Reading a nanobody's grip on a host attachment protein, one mutation at a time

An arginine stands out on this target: a long, positively charged side chain on a helix, at the edge of a patch that is otherwise mostly small and greasy. Close by, the chain runs through a short stretch of alanine, glycine and isoleucine, where the backbone itself is within reach, and then into an acidic pair, an aspartate followed by a glutamate. A lysine from a separate loop adds another positive charge. A binder here has to deal with grease, bare backbone and charges of both signs.

The target is the host attachment protein from Burkholderiales, and the sequence used may be a single domain of it. The binder is a nanobody, which makes most of its contacts through three loops, CDR1, CDR2 and CDR3. No one has measured binding here: the structures and the effects described are all output from a structure prediction model.

Target sequence: MEHPMKKTWIVVADEAIARLLEVDDRILKPVEELTDPDAHAKAAEMRHDAHGRRGNSITASAGEAELHQEGQRFAKQVAQRLAQFHQEGRFSSLKVVAAPRFLGYLRQAWSPQVAGIIADELDKDLVKASFDELEKRLLPAHA

Starting nanobody: EVQLVESGGGVVQPGGSLRLSCVASRIILRDRAVAWYRQTPGNQRDWLATIFNSDYTKYADSVKGRFTVSRDNAKNTVYLQMNSLRPEDTALYYCRDNLDDYWGQGTLVTVSS

Structure prediction before any mutation:
């Protein structure tokens, strides 16, 4: 069985931002950043509704459902974009770093081709971490 | 040297079951995502299932509900339990270490009436 050349990417994401990163000789290079501006708007609406409309559990339940659906939609967008890059041969191995709830959404959204090559998952929200911190935490010293 | 060795393949009737094993030497599978794939002649390998170091499992839609991946860390082994087998499940089955891209040599499963 032949061992093809490994091209590793890392996705670092939460419900509002996904950072697609290429690993090159222990250095992380940015490839693309995906954002979901609706994630902040829906979170603000939910906090406003809870504050101003307390006592109506239907309203709170509807706001929670909208956040859940938005998280699922953004996870599908991220998974679809990574599937496109994978089809183009841009990576052959993927490490997934995501806020816990968003990791759950991503797990349901991967194409089979991407799902098969996920090498590691870390359930942490590191979207604001520096490249130095990401390199230290996510890249093995030797492999 | 690192080796992954699949076993448990064979000939089975439709509706039957088989359990495949993937045993590793020189690497510890507990710390790795381990995937199962299958391949028919002339086609690319199809991803079936992955078990992660956290024991989280994920399945391709084509096998969800019929196949189960599991791990025995004491034996450094990952299993694929295949139930309700169909003729289209006939293939060469591989395990893969997703961290360093090691593959086994495959074990043949034939489902025929």
């Amino acid at each position: 069985m032949e061992h093809p050349m490994k091209k590793t990417w890392i996705v670092v994401a939460d419900e509002a931002i996904a950072r697609l990163l290429e690993v090159d000789d222990r250095i992380l290079k940015p490839v693309e950043e995906l954002t979901d501006p609706d994630a902040h708007a829906k979170a603000a609406e939910m906090r406003h509704d809870a504050h101003g409309r307390r006592g109506n559990s239907i309203t709170a339940s509807a706001g929670e459902a909208e956040l859940h659906q938005e998280g699922q939609r953004f996870a599908k967008q991220v998974a679809q974009r990574l599937a496109q890059f994978h089809q183009e041969g841009r990576f052959s191995s993927l490490k997934v770093v995501a806020a816990p709830r968003f990791l759950g959404y991503l797990r349901q959204a991967w194409s089979p081709q991407v799902a098969g090559i996920i090498a590691d998952e870390l359930d942490k929200d590191l979207v604001k971490a520096s490249f130095d911190e990401l390199e230290k935490r996510l890249l093995p010293a030797h492999a | 040297e690192v080796q992954l060795v699949e076993s448990g393949g064979g000939v089975v009737q439709p509706g039957g079951s088989l359990r495949l094993s993937c045993v590793a030497s020189r690497i510890i599978l507990r710390d790795r995502a381990v995937a199962w794939y299958r391949q028919t002649p002339g086609n690319q390998r199809d991803w079936l299932a992955t078990i992660f170091n956290s024991d989280y499992t994920k399945y391709a839609d084509s096998v969800k509900g019929r196949f189960t991946v599991s791990r025995d860390n004491a034996k450094n082994t990952v299993y694929l339990q295949m139930n309700s087998l169909r003729p289209e499940d006939t293939a060469l089955y591989y395990c893969r270490d997703n961290l360093d891209d090691y593959w086994g040599q495959g074990t043949l499963v034939t489902v025929s009436s």

Residues are numbered sequentially along each chain, so the nanobody numbers do not follow an antibody scheme. On the target, the arginine is Arg107, the small stretch is Ala115 to Ala119, the acidic pair is Asp120 and Glu121, and the lysine is Lys6. Each mutant below is built on the working design, meaning the best one so far.

Should Ala33→Pro, Asp100→Leu and Asp101→Gly, made together in the starting nanobody, be considered a gain-of-binding variant? Yes, it is predicted to gain binding, and it becomes the working design. The starting nanobody has no pose the model trusts, so there are no earlier contacts to compare. In the mutant, Pro33 in CDR1 rests against the target's Ala119, while Leu100 and Gly101 in CDR3 only graze Lys6 and Glu2. The contacts do not show which of the three mutations matters.

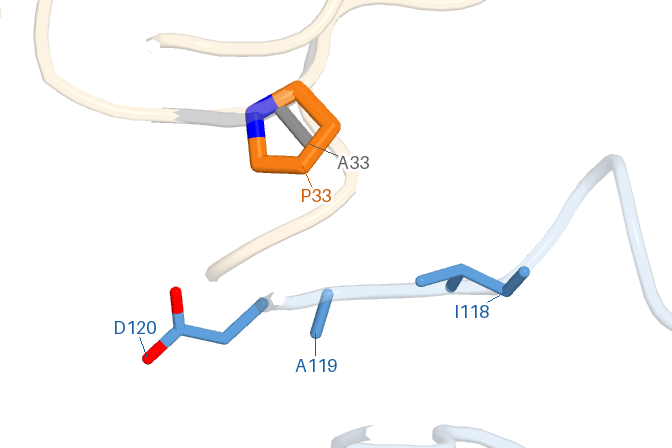
Close-up of Ala33→Pro, with the old side chain in gray, the new one in orange and the target's Ile118, Ala119 and Asp120 in blue. Only one of the repeated predictions is pictured each time, with dashes for its possible hydrogen bonds; the text goes by what most predictions agree on, which may be fewer bonds.

Should I expect Asn53→Arg to boost binding? Yes, a large boost is predicted, and Arg53 is carried forward. Position 53 is in CDR2, where Asn53 makes only slight contact with the target's Asp120. Arg53 forms a salt bridge with that same aspartate. This is the only mutation in the mutant, so the effect belongs to it, and the likely reason is simple: a positive side chain now faces a negative one.

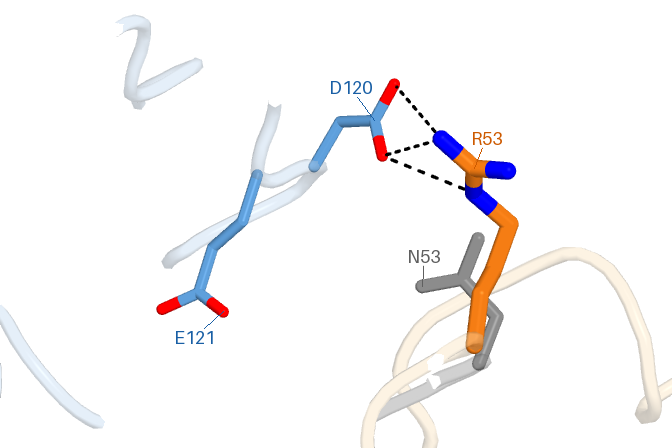
Close-up of Asn53→Arg beside the target's Asp120 and Glu121.

Could you describe how the mutant with Pro33→Met, Phe52→Val, Tyr56→Trp and Asn98→Tyr fares against the working design? It is predicted to fare far worse, so the working design stays. Before the change, Pro33 rests on Ala119, Phe52 in CDR2 lies against Ile118 and Glu121, Tyr56 in CDR2 covers Arg107, and Asn98 in CDR3 hydrogen-bonds through its side chain to the backbone of Gly116 and Ile118. Afterwards the model no longer commits to a pose. Tyrosine is much bulkier than asparagine, which may be one problem at position 98, but four mutations at once cannot be told apart.

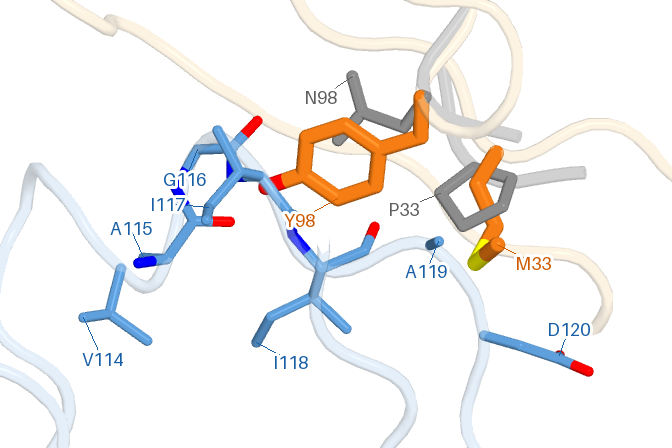
Close-up of Asn98→Tyr and Pro33→Met, with the mutant laid onto the earlier design's pose, near the target's Gly116, Ile118 and Ala119.

After Phe52→Leu, how well does this binder bind? Probably much less well than before, so Phe52 stays. Leu52 still touches Ile118 and Glu121, so the direct contacts hardly explain the drop. The changes lie elsewhere: Tyr37, in the framework, no longer packs against Gly116, and the backbone of Leu99 loses its hydrogen bond to Lys6, while Asn98 picks up contact with Ile117. Leucine is smaller than phenylalanine and has no ring, so it may hold the nanobody in place less firmly.

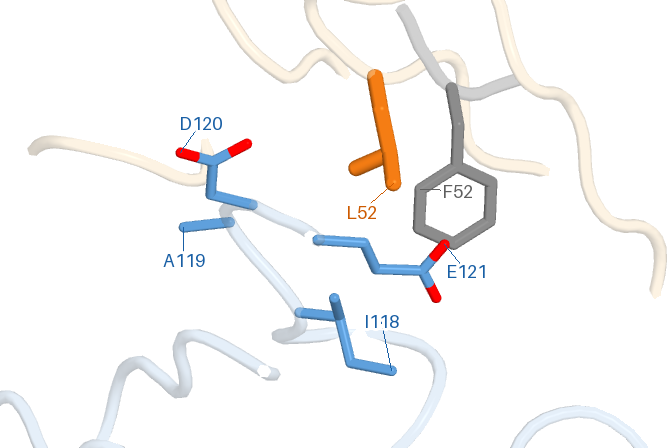
Close-up of Phe52→Leu beside the target's Ile118, Ala119, Asp120 and Glu121.

Is binding to the target diminished in the mutant with Phe52→Tyr, Tyr56→Arg and Arg96→Tyr? Yes, it is predicted to be greatly diminished, and the working design is unchanged. Phe52 and Tyr56 give up their places against Ile118, Glu121 and Arg107, and Arg96 in CDR3 gives up light contact with Ser92, Gly116 and Ile117. No dependable pose replaces them. Arg56 would bring a positive charge towards the target's own Arg107, a plausible source of repulsion, though the other two mutations could share the blame.

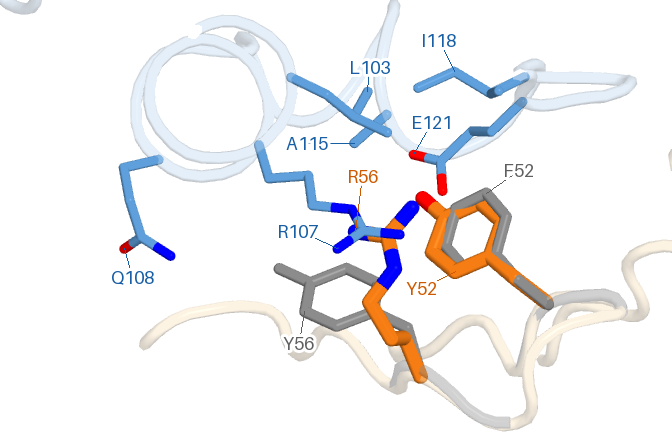
Close-up of Phe52→Tyr and Tyr56→Arg, with the mutant laid onto the earlier design's pose, near the target's Arg107, Ile118 and Glu121.

Should Tyr56→Leu be considered a gain-of-binding variant? No, it is predicted to lose binding, and by a wide margin, so Tyr56 stays. Tyr56 packs against Arg107 in the working design; with leucine there, the model has no pose it trusts. As a single mutation, this one isolates the position. Leucine is greasy but has no aromatic ring, and a ring is a good partner for a positively charged arginine, which may be what is missed.

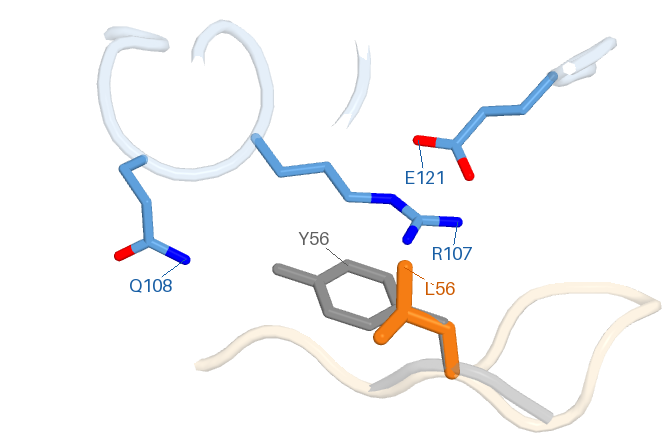
Close-up of Tyr56→Leu, with the mutant laid onto the earlier design's pose, near the target's Arg107, Gln108 and Glu121.

Should I expect Arg32→His, Phe52→Leu and Leu99→Gln together to boost binding? No, expect a steep decline, according to the model; nothing is carried forward. Arg32 in CDR1 has no lasting contact to lose, Phe52 sits on Ile118 and Glu121, and Leu99 in CDR3 reaches Lys6 through its backbone. All of this disappears along with a reliable pose. Phe52→Leu is already unfavorable alone in this same design, so it probably contributes, but the share of the other two is unknown.

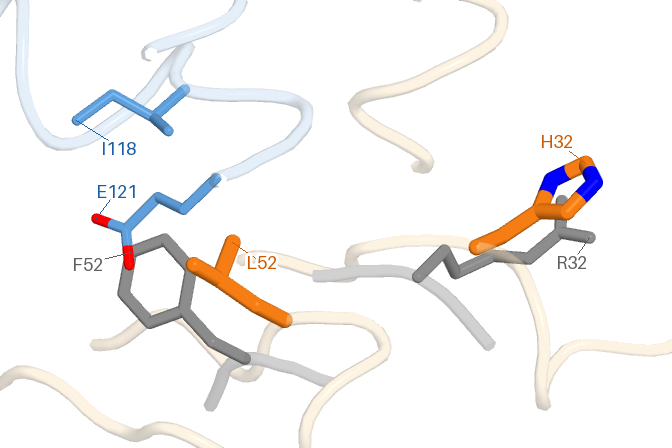
Close-up of Phe52→Leu and Arg32→His near the target's Ile118 and Glu121.

Could you describe how the mutant with Pro33→Ala, Lys58→Leu, Leu99→Ala and Gly101→Asp fares against the working design? It is predicted to fare better, and all four mutations are carried forward. Ala33 still rests on Ala119, and the backbone of residue 99 still hydrogen-bonds to Lys6. In CDR2, Lys58 only brushes Arg107, whereas Leu58 packs on it. Asp101 has no stable partner. Elsewhere, Arg53 now packs on Asp120 as well, the Arg96 side chain hydrogen-bonds to the backbone of Gly116, and Asn98 touches Ala119. Removing a lysine that faces an arginine may relieve repulsion, but no single mutation can claim the gain.

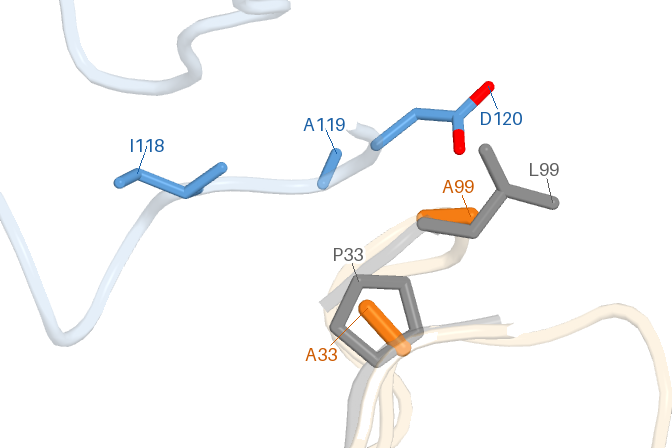
Close-up of Pro33→Ala and Leu99→Ala near the target's Ile118, Ala119 and Asp120.

After Leu58→Ser, Leu100→Tyr and Asp101→Pro, how well does this binder bind? Probably about as well as before, so the working design stays as it is. Ser58 loses the packing on Arg107, and Tyr100 loses a faint touch on Lys6. Pro101, like Asp101, has no steady contact, while Asn98 gains some packing on Ile118. Serine, like leucine, is uncharged, so it would not bring back any repulsion of Arg107; that may be why the lost packing costs so little.

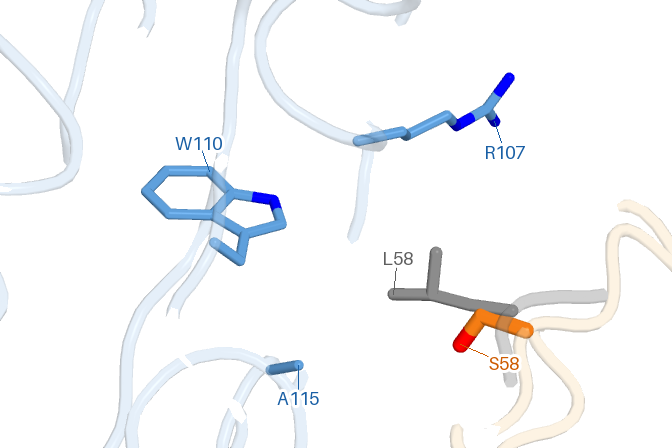
Close-up of Leu58→Ser near the target's Arg107, Trp110 and Ala115.

Is binding to the target diminished in the mutant with Phe52→Val, Arg53→Asn, Arg96→Ser and Leu100→Tyr? Yes, strongly diminished in the prediction, and none of the four is kept. Val52 keeps Glu121 but loses Ile118. Asn53 still hydrogen-bonds to Asp120, and to the backbone of Glu121, but the salt bridge is gone. Ser96 gives up the bond to Gly116's backbone and barely reaches Lys6. Tyr37 also comes away from Gly116, and the backbone of Ala99 from Lys6. There are new contacts too: Tyr100 on His3 and Met5, Thr50 with the backbone of Ala115, and Asn98 with Ser93 and Ile117. They do not make up the difference. Loss of the charge pairing is a likely contributor, though not an isolated one.

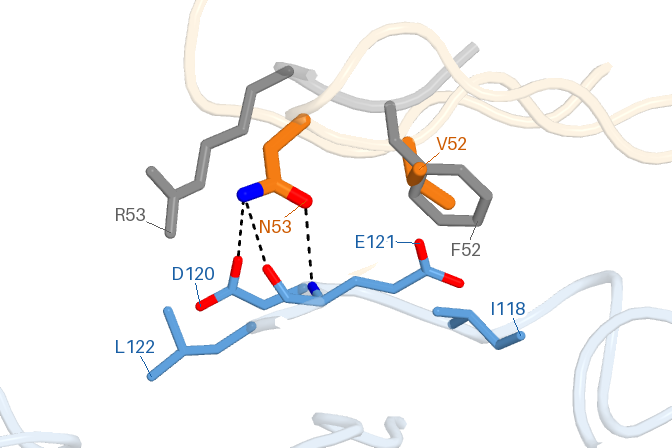
Close-up of Arg53→Asn and Phe52→Val near the target's Ile118, Asp120, Glu121 and Leu122.

Should Asp101→Met be considered a gain-of-binding variant? No, binding is predicted to be neutral, and Asp101 stays. In CDR3, Asp101 has no lasting contact, whereas Met101 packs on Lys6 and Ser92. The extra contact brings no predicted benefit, perhaps because a flexible, greasy side chain gains little beside a charged lysine and a polar serine.

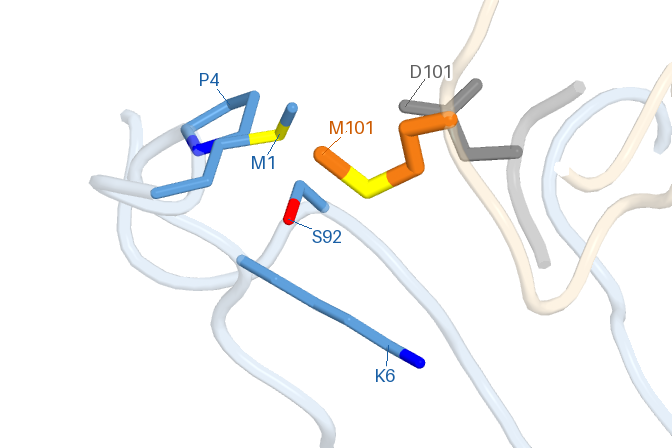
Close-up of Asp101→Met near the target's Met1, Pro4, Lys6 and Ser92.

Should I expect Arg32→His, Ala33→Pro and Thr57→Ile together to boost binding? No, expect no real change, the model suggests, and the working design stands. Neither residue 32 in CDR1 nor residue 57 in CDR2 has a stable partner before or after, and Pro33 packs on Ala119 just as Ala33 does. Arg53 loses its packing on Asp120, and Asn98 its packing on Ala119, apparently at little cost. Alanine and proline are both compact and nonpolar, which may be why they are interchangeable here.

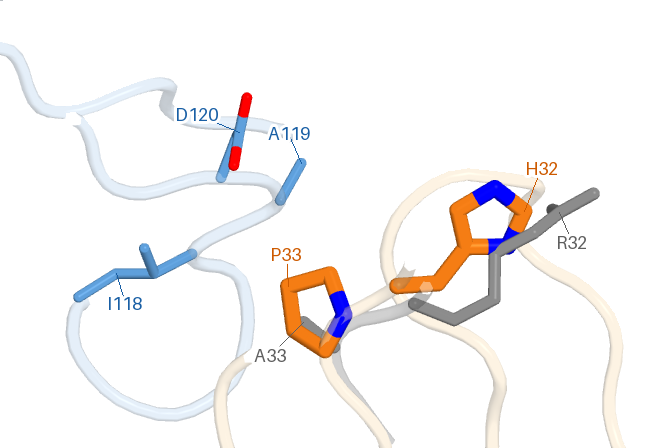
Close-up of Ala33→Pro and Arg32→His near the target's Ile118, Ala119 and Asp120.

Could you describe how the mutant with Leu58→Asn, Arg96→Val and Asn98→Asp fares against the working design? It is predicted to fare far worse, and it is set aside. Leu58 covers Arg107, Arg96 hydrogen-bonds to the backbone of Gly116, and Asn98 does the same with Gly116 and Ile118 while touching Ala119. The mutant has no pose firm enough to show what replaces these contacts. Valine's side chain cannot hydrogen-bond at all, a likely handicap at position 96, but the three mutations are not separated.

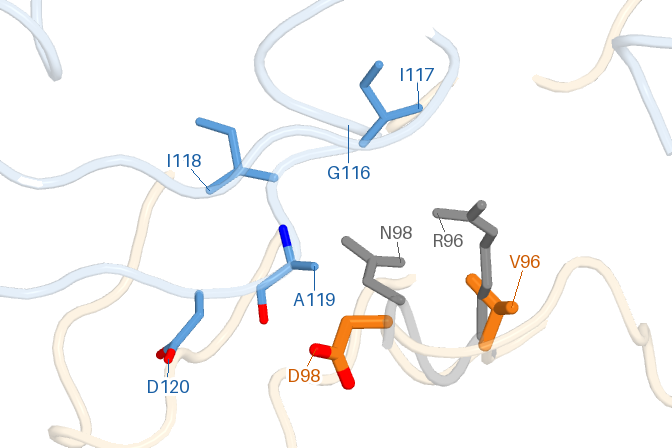
Close-up of Asn98→Asp and Arg96→Val, with the mutant laid onto the earlier design's pose, near the target's Gly116, Ile118 and Ala119.

After Leu100→Thr, how well does this binder bind? Probably about as well as before, so Leu100 remains. Both the old and the new CDR3 side chain just skim Lys6. With so little contact at stake, a switch from greasy to polar would be expected to matter little.

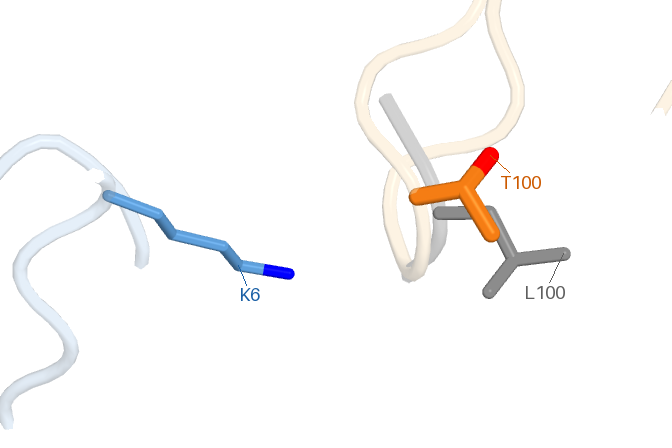
Close-up of Leu100→Thr beside the target's Lys6.

Is binding to the target diminished in the mutant with Arg30→Ser, Phe52→Leu, Asp55→Gly and Thr57→Ile? No, it is predicted to be essentially undiminished, though not enhanced, so the working design does not change. Residues 30, 55 and 57 have no lasting contact in either version. Leu52 keeps Ile118 and Glu121, Thr50 gains a hydrogen bond to the backbone of Ala115, and packing by Arg53 on Asp120 and Asn98 on Ala119 is lost. The same Phe52→Leu is costly in the earlier design; the contacts do not settle why it is tolerated here.

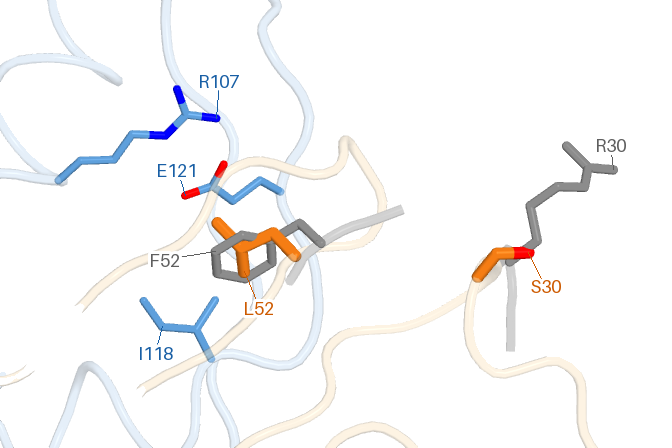
Close-up of Phe52→Leu and Arg30→Ser near the target's Arg107, Ile118 and Glu121.

Should the mutant with Ala35→Ile, Arg53→His, Tyr56→Trp and Leu58→Trp be considered a gain-of-binding variant? No, it is predicted to lose binding heavily, and the working design stays. Ala35 in CDR1 lightly touches Gly116, Arg53 holds Asp120 by a salt bridge, and Tyr56 and Leu58 both pack on Arg107. The model finds no convincing pose for the mutant. Three of the four mutations add bulk, which may crowd a close-fitting surface, but their effects cannot be separated.

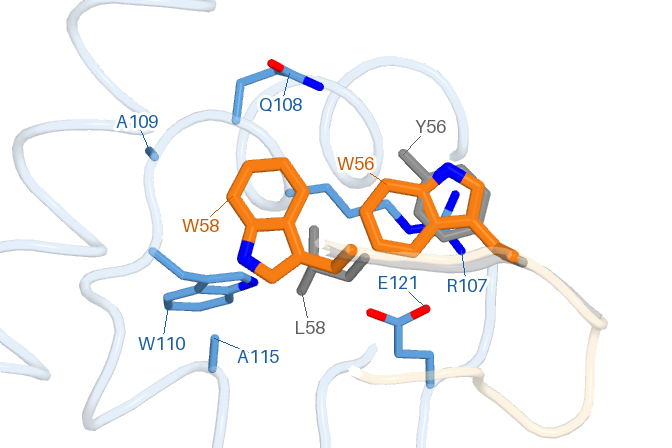
Close-up of Leu58→Trp and Tyr56→Trp near the target's Arg107, Trp110, Ala115 and Glu121.

The best design overall is therefore the one that first carried Leu58 and Ala99. It differs from the starting nanobody by Asn53→Arg, Lys58→Leu, Leu99→Ala and Asp100→Leu; positions 33 and 101 are back to their original residues. It is predicted to bind far better than the start, in a pose the model holds with confidence.

Final design: EVQLVESGGGVVQPGGSLRLSCVASRIILRDRAVAWYRQTPGNQRDWLATIFRSDYTLYADSVKGRFTVSRDNAKNTVYLQMNSLRPEDTALYYCRDNALDYWGQGTLVTVSS

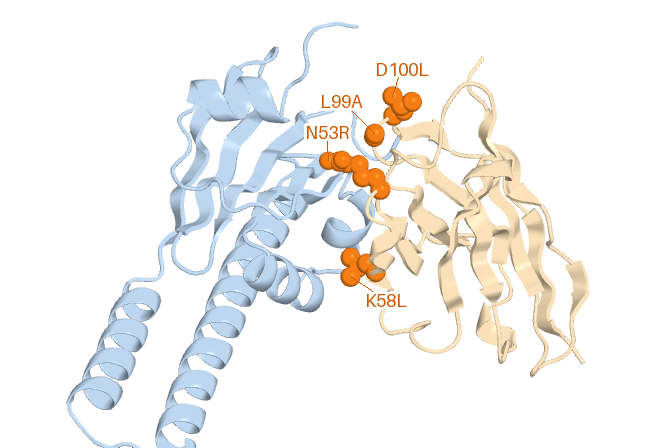
The whole final complex, with the target in pale blue, the binder in pale orange and the side chains that differ from the start as orange spheres.

What does this target want from a binder? The predictions favor a positive side chain at position 53, facing Asp120. Arginine there brings a large predicted gain on its own, while asparagine and histidine appear later only in mutants that fail with other changes. They also favor tyrosine at 56, over Arg107: leucine alone costs the pose, and arginine and tryptophan fare badly in combinations. Position 58, next to the same arginine, is more forgiving. Leucine and serine both serve, and lysine may be worth avoiding.

Phenylalanine is the safer choice at 52, against Ile118 and Glu121, although leucine is tolerated in the final background. Over the small stretch, Asn98 and Arg96 reach the backbone of Gly116, and Asn98 that of Ile118 too. Every replacement tried at either position sits in a failing combination, so keeping both is prudent rather than proven. Tyr37 and Trp47, two framework residues that were never varied, also pack around Gly116, with Trp47 reaching Pro112 and Ala115. Position 33 wants something compact, alanine or proline, against Ala119. Position 99 works through its backbone, so alanine does as well there as anything tried.

Positions 100 and 101 look free to vary, and new contact with Lys6 there earns nothing in the predictions. The things to avoid are a positive charge at 56, the loss of the one at 53, and, more tentatively, extra bulk where the nanobody lies close to the target.